A helical minibinder against a Bacteroidota sigma-70 factor

The target was an RNA polymerase sigma-70 factor from Bacteroidota, or possibly one domain of it. Sigma factors direct bacterial RNA polymerase to promoters.

Target sequence: MAAEPHKNDHLKYDEEFKKIFLENYNPLCNYARGFLNDSEAAEDVVQNLFIQLWERNALISVQNKEHYLLRSTKLKCIDYLRHRSSKREIILPEFPEKVIESKSEISEEDIEPMLLYFASKLPPKTCEVFLLSRQSKLTYAEIANELGISVKTVENQMGRALKQMRQLLKAHHFISLIPFL

Starting binder, 72 residues: MNDEALARFLLPLAERILEKKISKSKGRKEVSRLYEMFLEVMQEAKKRGISEEEEKFFRRIGRKFKKILERF

Structure prediction before any mutation:
Amino acid sequence: MAAEPHKNDHLKYDEEFKKIFLENYNPLCNYARGFLNDSEAAEDVVQNLFIQLWERNALISVQNKEHYLLRSTKLKCIDYLRHRSSKREIILPEFPEKVIESKSEISEEDIEPMLLYFASKLPPKTCEVFLLSRQSKLTYAEIANELGISVKTVENQMGRALKQMRQLLKAHHFISLIPFL
Amino acid sequence: MNDEALARFLLPLAERILEKKISKSKGRKEVSRLYEMFLEVMQEAKKRGISEEEEKFFRRIGRKFKKILERF
């Protein structure tokens, strides 16, 4: 009797954690890269975040998991930047046992990382074109050459990217970022 | 690709559990949970067709998991 409810709760958490990891790992790495400009560091920050979340079962009590993950990732990026030459990622930042969902509070420094985060949710080819234009600052002709596609195809993919980004930003309550597309 | 990322995450987590000096029974149980998740990820990757490099990667991770479990 008691073992069965306990077992079911455990299995539900493992499945929920796996789903959240698979859905958010790459977007959060791109978000972190927006702050750190270092892909290895971004992966380390995100991995350490998920290790901490697993150890504390922290996602169980969080209502808006996406906002929590973004805020927690930003805090770890700030911590990484303060301590990048002396390393002891050791002490995981203390997360509140009960994390209250905070409304998104976007500062200027958050804009580019947030756009990279949502771009990672686009279809793969559309995401690739958007990131080459936005982050790598390639012209459409350079993107076409890099990917072996026509400039017309690049233009079409960018149009799709911008349309889908507006939809994502609206759906996730980040409408204030739309002017920055 | 996320299958590889998850597998790569699970091993450091298991190693951290070992390093925290958790009791033998609790630590073994937790690492066993992570190993079961790793096996699921590997099976899903096999269903999609894995490259020779992916197969070698999964075998390496599996051996490291077994070694960690033996230390409990």
């Amino acid at each position: 009797m008691a073992a069965e409810p306990h077992k079911n709760d455990h299995l539900k958490y493992d499945e929920e954690f796996k789903k959240i990891f698979l859905e958010n790992y790459n977007p959060l790495c791109n978000y972190a890269r927006g702050f750190l400009n270092d892909s290895e560091a971004a992966e380390d920050v995100v991995q350490n975040l998920f290790i901490q979340l697993w150890e504390r079962n922290a996602l169980i009590s969080v209502q808006n998991k996406e906002h929590y993950l973004l805020r927690s990732t930003k805090l770890k990026c700030i911590d990484y930047l303060r301590h990048r030459s002396s390393k002891r990622e050791i002490i995981l930042p203390e997360f509140p046992e009960k994390v209250i969902e905070s409304k998104s509070e976007i500062s200027e420094e958050d804009i580019e990382p947030m756009l990279l985060y949502f771009a990672s949710k686009l279809p793969p080819k559309t995401c690739e074109v958007f990131l080459l234009s936005r982050q790598s600052k390639l012209t459409y002709a350079e993107i076409a050459n890099e990917l072996g596609i026509s400039v017309k195809t690049v233009e079409n993919q960018m149009g799709r990217a911008l349309k889908q980004m507006r939809q994502l930003l609206k759906a996730h309550h980040f409408i204030s970022l739309i002017p920055f597309l | 690709m996320n299958d590889e990322a998850l597998a790569r995450f699970l091993l450091p987590l298991a190693e951290r559990i070992l390093e925290k000096k958790i009791s033998k029974s609790k630590g073994r149980k937790e690492v066993s949970r992570l190993y079961e998740m790793f096996l699921e990820v590997m099976q899903e990757a096999k269903k999609r067709g894995i490259s020779e490099e992916e197969e070698k990667f999964f075998r390496r991770i599996g051996r490291k998991f077994k070694k960690i479990l033996e230390r409990f």

The site lay on helices near the target's amino terminus. Its hydrophobic residues included Phe17, Phe21, Leu22, Phe50, Ile51 and Trp54, and its polar ones included Asp14, Lys18, Asp44, Gln47, Asn48 and Glu55. The binder faced this surface with its first two helices.

No binding was measured, and every structure and outcome described here was predicted. Each variant carried one swap in the best design so far, called the template, and was compared with it.

1. Met37Trp replaced a methionine in the binder's second helix that rested against target Asp14, Lys18 and Trp54. Introduced into this binder, the swap was a setback for predicted binding, and the template stood. The tryptophan reached Lys18 and Trp54 but not Asp14, and binder Lys20 lost its salt bridge to target Glu55. The large, rigid indole probably fitted this space less well than a flexible methionine.

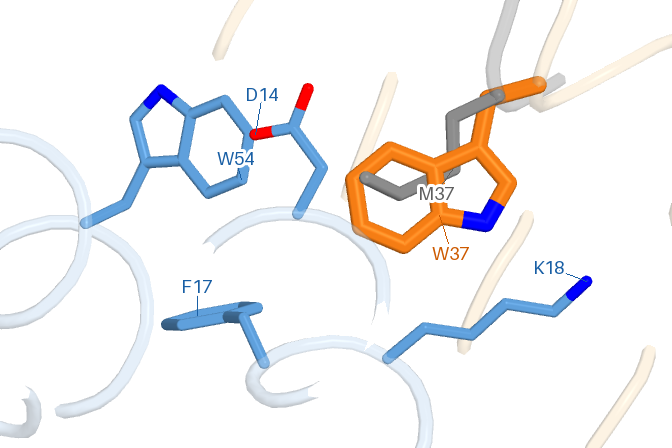
Met37Trp is shown with the old side chain in gray, the new one in orange, and target Asp14, Phe17, Lys18 and Trp54 in blue. Here and below, any dashes link polar atoms that lie close in one sampled model; some don't hold up in repeat predictions, and the text doesn't count them.

2. Leu6Phe changed a first-helix leucine that touched target Lys18, Phe21 and Leu22. The model indicated a stronger interface, and this variant became the template. The phenylalanine kept all three partners and added target Phe17, although binder Met37 lost contact with Lys18. The larger ring may have covered the hydrophobic patch more fully.

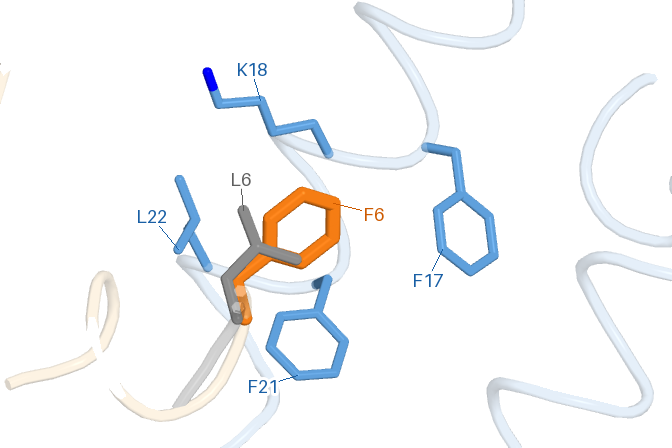
Leu6Phe is shown with target Phe17, Lys18, Phe21 and Leu22.

3. Glu40Gln removed the charge from a second-helix residue that formed a salt bridge with target Lys18. Afterwards the binder was predicted to hold on about as tightly as the template, and the swap was not kept. The glutamine made a hydrogen bond to Lys18, which also gained a contact with binder Val41 and a salt bridge with binder Glu44. The links from binder Asn2 to target Asn26 and from binder Lys20 to target Glu55 were lost, so gains and losses may have cancelled.

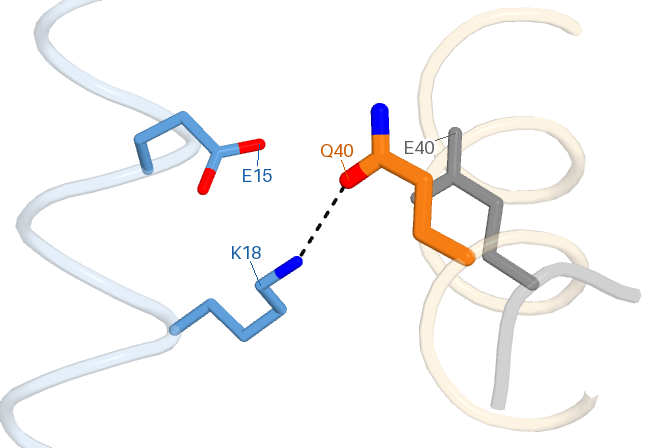
Glu40Gln is shown beside target Glu15 and Lys18.

4. Arg33Asn shortened a second-helix arginine that lay against target His10, Asp14 and Trp54, with a hydrogen bond to the histidine and a salt bridge to the aspartate. This was a large setback for predicted binding, and the variant was discarded. The binder could no longer be placed reliably, so its new contacts were unknown. Asparagine presumably lacked both the charge to pair with Asp14 and the length to lie along Trp54.

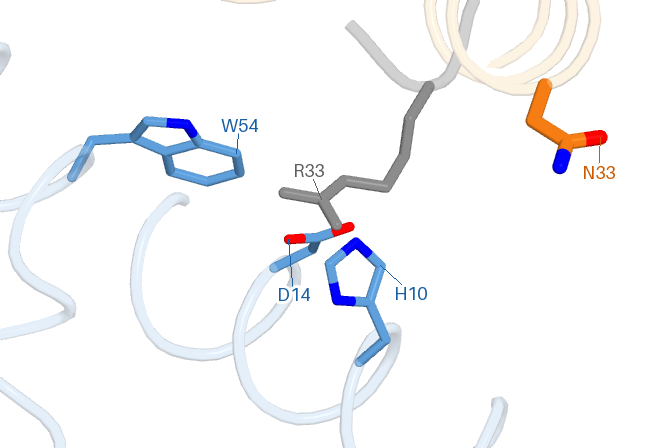
Arg33Asn is laid onto the template's pose, with target His10, Asp14 and Trp54.

5. Phe6Asp put a carboxylate in place of the first-helix ring that met target Phe17, Lys18, Phe21 and Leu22. According to the model, the interface was greatly weakened, and Phe6 stayed. No trustworthy arrangement of the complex emerged. Since leucine had served here and phenylalanine had done better, the likely causes were lost hydrophobic packing and the cost of removing water from a charged group.

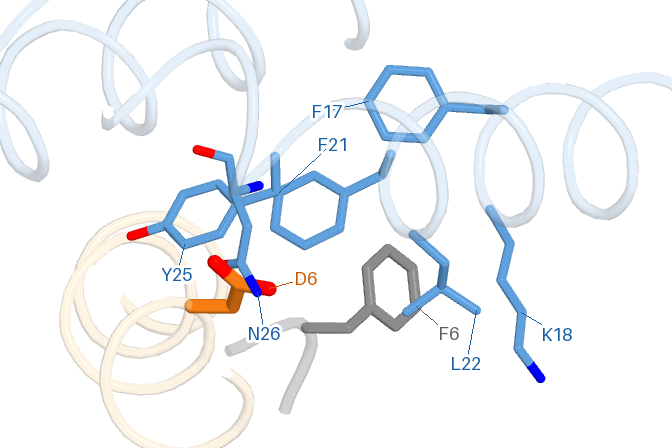
Phe6Asp is laid onto the template's pose, near target Phe17, Lys18, Phe21 and Leu22.

6. Phe9Tyr added a hydroxyl to a first-helix ring surrounded by target Phe17, Phe21, Phe50 and Ile51. After the swap, the binder was expected to hold on far more loosely than the template, which was retained. The prediction gave no dependable binding geometry. A buried hydroxyl needs both room and a hydrogen-bonding partner, and this nonpolar cluster probably failed to supply them.

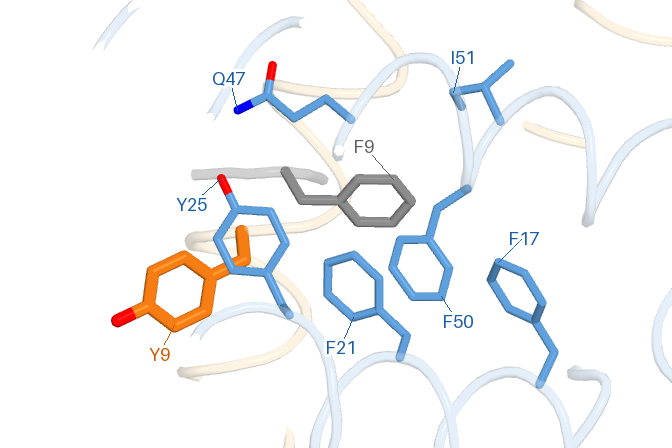
Phe9Tyr is shown among target Phe17, Phe21, Tyr25, Gln47, Phe50 and Ile51.

7. Met37His exchanged the second-helix methionine, which in this template touched target Asp14 and Trp54. The swap was a severe setback for computed binding and was dropped. The histidine found no consistent partner, and the binder shifted on the target. Binder Phe9 gained contact with Trp54, but binder Asn2, Phe6 and Lys20 parted from target Asn26, Phe17 and Glu55, respectively. Together with the tryptophan result, this suggested that a flexible nonpolar chain suited the position better than a rigid ring, particularly a polar one.

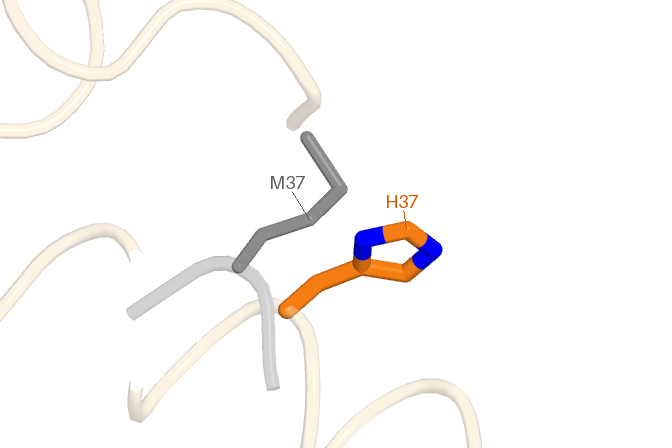
Met37His is shown with the old binder laid onto the new pose and no target residue close enough to draw.

8. Arg33Tyr placed an aromatic ring where the second-helix arginine engaged target His10, Asp14 and Trp54. The modelled interface was much weaker, and the arginine remained. The binder's placement was too uncertain for contacts to be assigned. Neither a small amide nor a large ring had substituted for arginine, which pointed to a need for positive charge on a long, flexible chain.

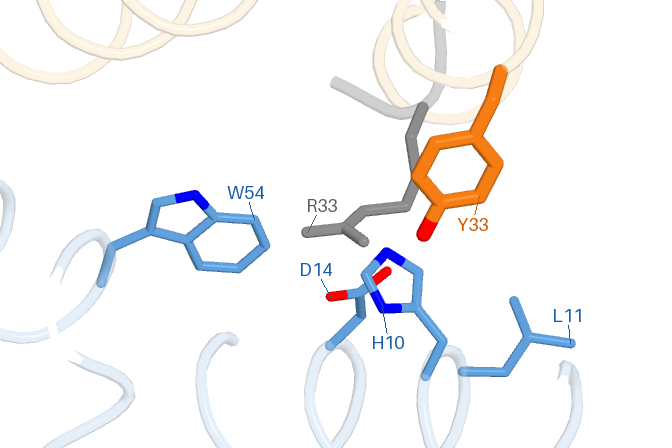
Arg33Tyr is laid onto the template's pose, with target His10, Leu11, Asp14 and Trp54.

9. Pro12Arg replaced a first-helix proline that only grazed target Gln47 and Ile51. The binder was then predicted to grip more tightly, and this variant, which also carried Phe6, became the template. The arginine lay along Gln47 and Ile51, formed a salt bridge with target Asp44 and made a hydrogen bond to target Asn48. Elsewhere, binder Ala5 gained a backbone hydrogen bond to Gln47, binder Phe9 reached target Trp54 and binder Glu44 paired with target Lys18, while binder Phe6 lost target Phe17. The new polar contacts probably helped, and removing a proline may also have eased strain in the helix.

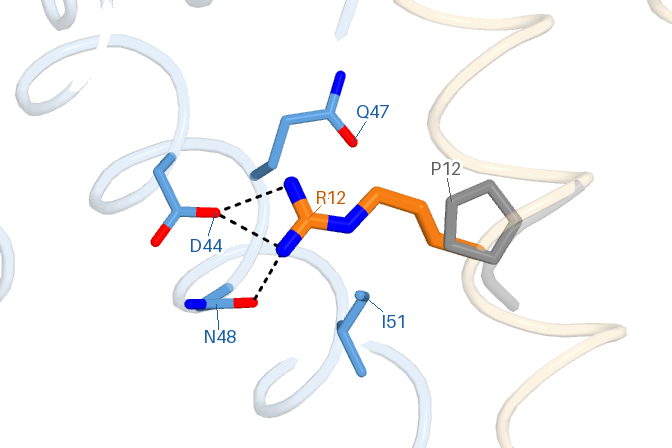
Pro12Arg is shown with target Asp44, Gln47, Asn48 and Ile51.

10. Val41Thr introduced a hydroxyl at a second-helix position that leaned on target Lys18. The change was neutral for predicted binding and was not carried forward. Threonine, similar in shape to valine, made a hydrogen bond to the same lysine. One modest interaction had apparently been traded for another.

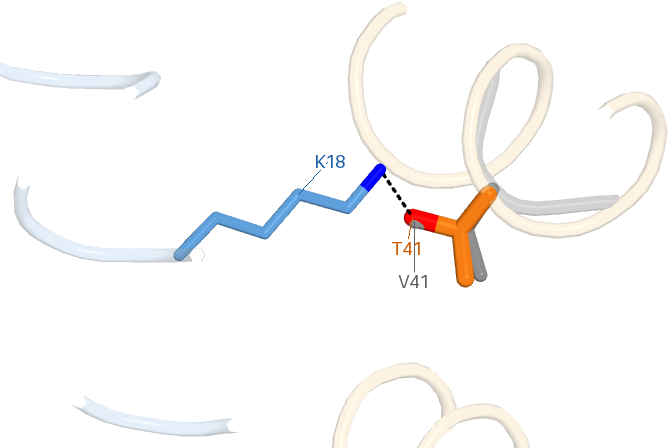
Val41Thr is shown beside target Lys18.

11. Asn2Pro altered the start of the first helix, where asparagine touched target Leu22 and made a hydrogen bond to its backbone. In the model the interface was about as strong as before, and the template stood. Proline kept the Leu22 contact without the hydrogen bond, and binder Arg12 lost its salt bridge to target Asp44. Neither bond therefore seemed essential, although proline's good fit at the start of a helix may have offset some loss.

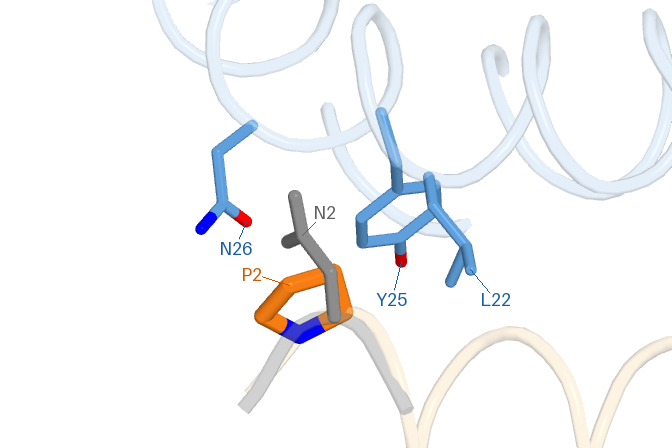
Asn2Pro is shown with target Leu22, Tyr25 and Asn26.

12. Asp3Lys reversed the charge of a first-helix residue that merely brushed target Leu22. The binder was expected to hold on about as tightly as the template, so Asp3 was retained. The lysine made equally little contact with Leu22. The position probably lay too far toward the edge for its charge to matter.

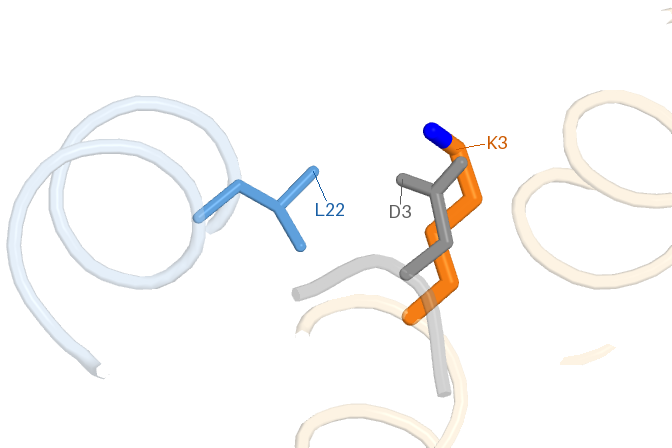
Asp3Lys is shown near target Leu22.

13. Arg16Lys exchanged a first-helix arginine that rested on target Ile51 and formed a salt bridge with target Glu55. In this binder the swap was neutral for computed binding, and it was not adopted. Lysine reproduced both interactions, suggesting that either long, positively charged side chain could serve.

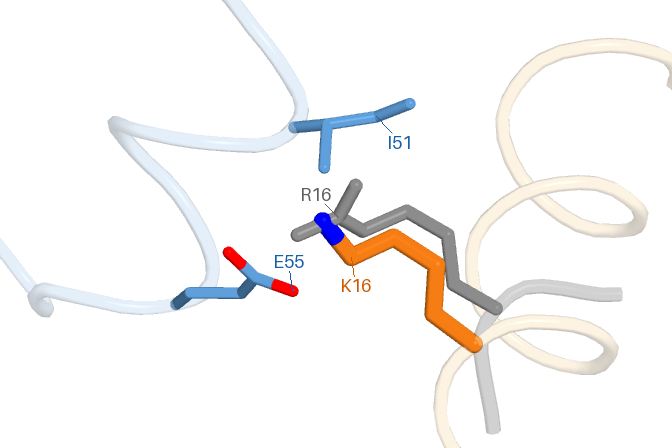
Arg16Lys is shown with target Ile51 and Glu55.

14. Val41Leu enlarged the second-helix valine that sat against target Lys18. The model left the strength of the interface essentially unchanged, and valine stayed. Despite its size, leucine made only a glancing contact with the lysine. With three residues performing alike, this position appeared to contribute little.

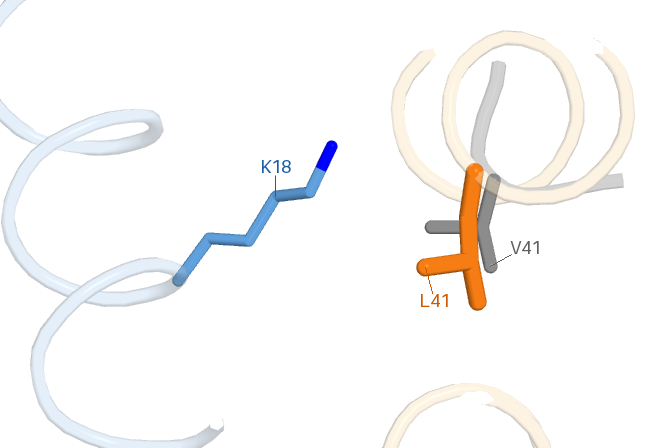
Val41Leu is shown next to target Lys18.

15. Leu13Ala trimmed a first-helix leucine that contacted target Ile51 and Trp54. After the swap, the binder's predicted hold was far looser than the template's, and the variant was set aside. Alanine reached only Trp54, and the binder moved. Binder Phe6 and Ile17 picked up target Tyr13 and Trp54, respectively, but binder Arg16 left Ile51 and binder Arg33 lost both target Asp14 and Trp54. The leucine's bulk had probably helped to seat both helices.

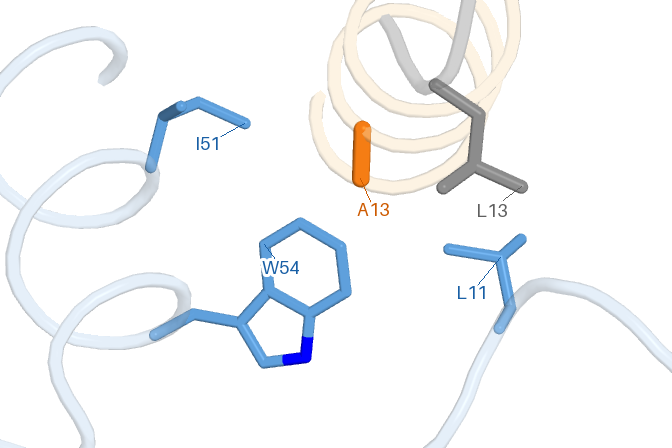
Leu13Ala is shown with the old binder laid onto the new pose, near target Leu11, Ile51 and Trp54.

The best design carried Leu6Phe and Pro12Arg. It was predicted to bind far better than the starting binder, and its interface was modelled with confidence.

Final sequence: MNDEAFARFLLRLAERILEKKISKSKGRKEVSRLYEMFLEVMQEAKKRGISEEEEKFFRRIGRKFKKILERF

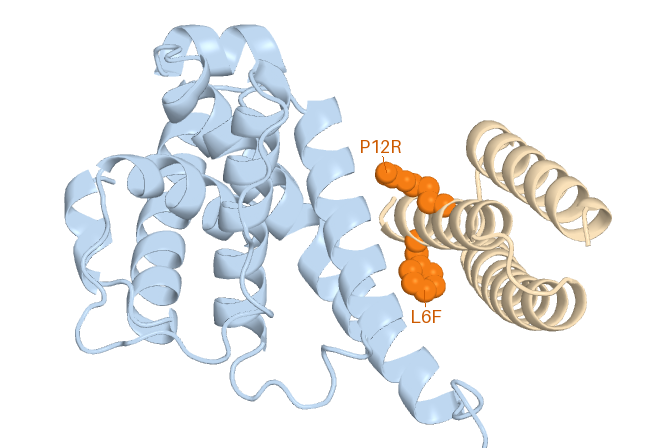
The final complex is shown with the target in pale blue, the binder in pale orange, and the side chains from Leu6Phe and Pro12Arg as orange spheres.

The predictions favored a hydrophobic ridge on the binder's first helix, with phenylalanine at positions 6 and 9 and leucine at 13, covering the target's aromatic cluster and Ile51. On the second helix, they preferred a flexible methionine at 37, beside target Trp54. Around this core they favored long, positively charged side chains that combined packing with a salt bridge: arginine at 12 toward target Asp44, arginine or lysine at 16 toward target Glu55, and arginine at 33 toward target Asp14.

Binder positions 2, 3, 40 and 41 tolerated the swaps tried, without predicted gain. The choices to avoid, by the same predictions, were an acidic residue at 6, a ring hydroxyl at 9, proline at 12, a very small side chain at 13, neutral replacements at 33 and rigid rings at 37.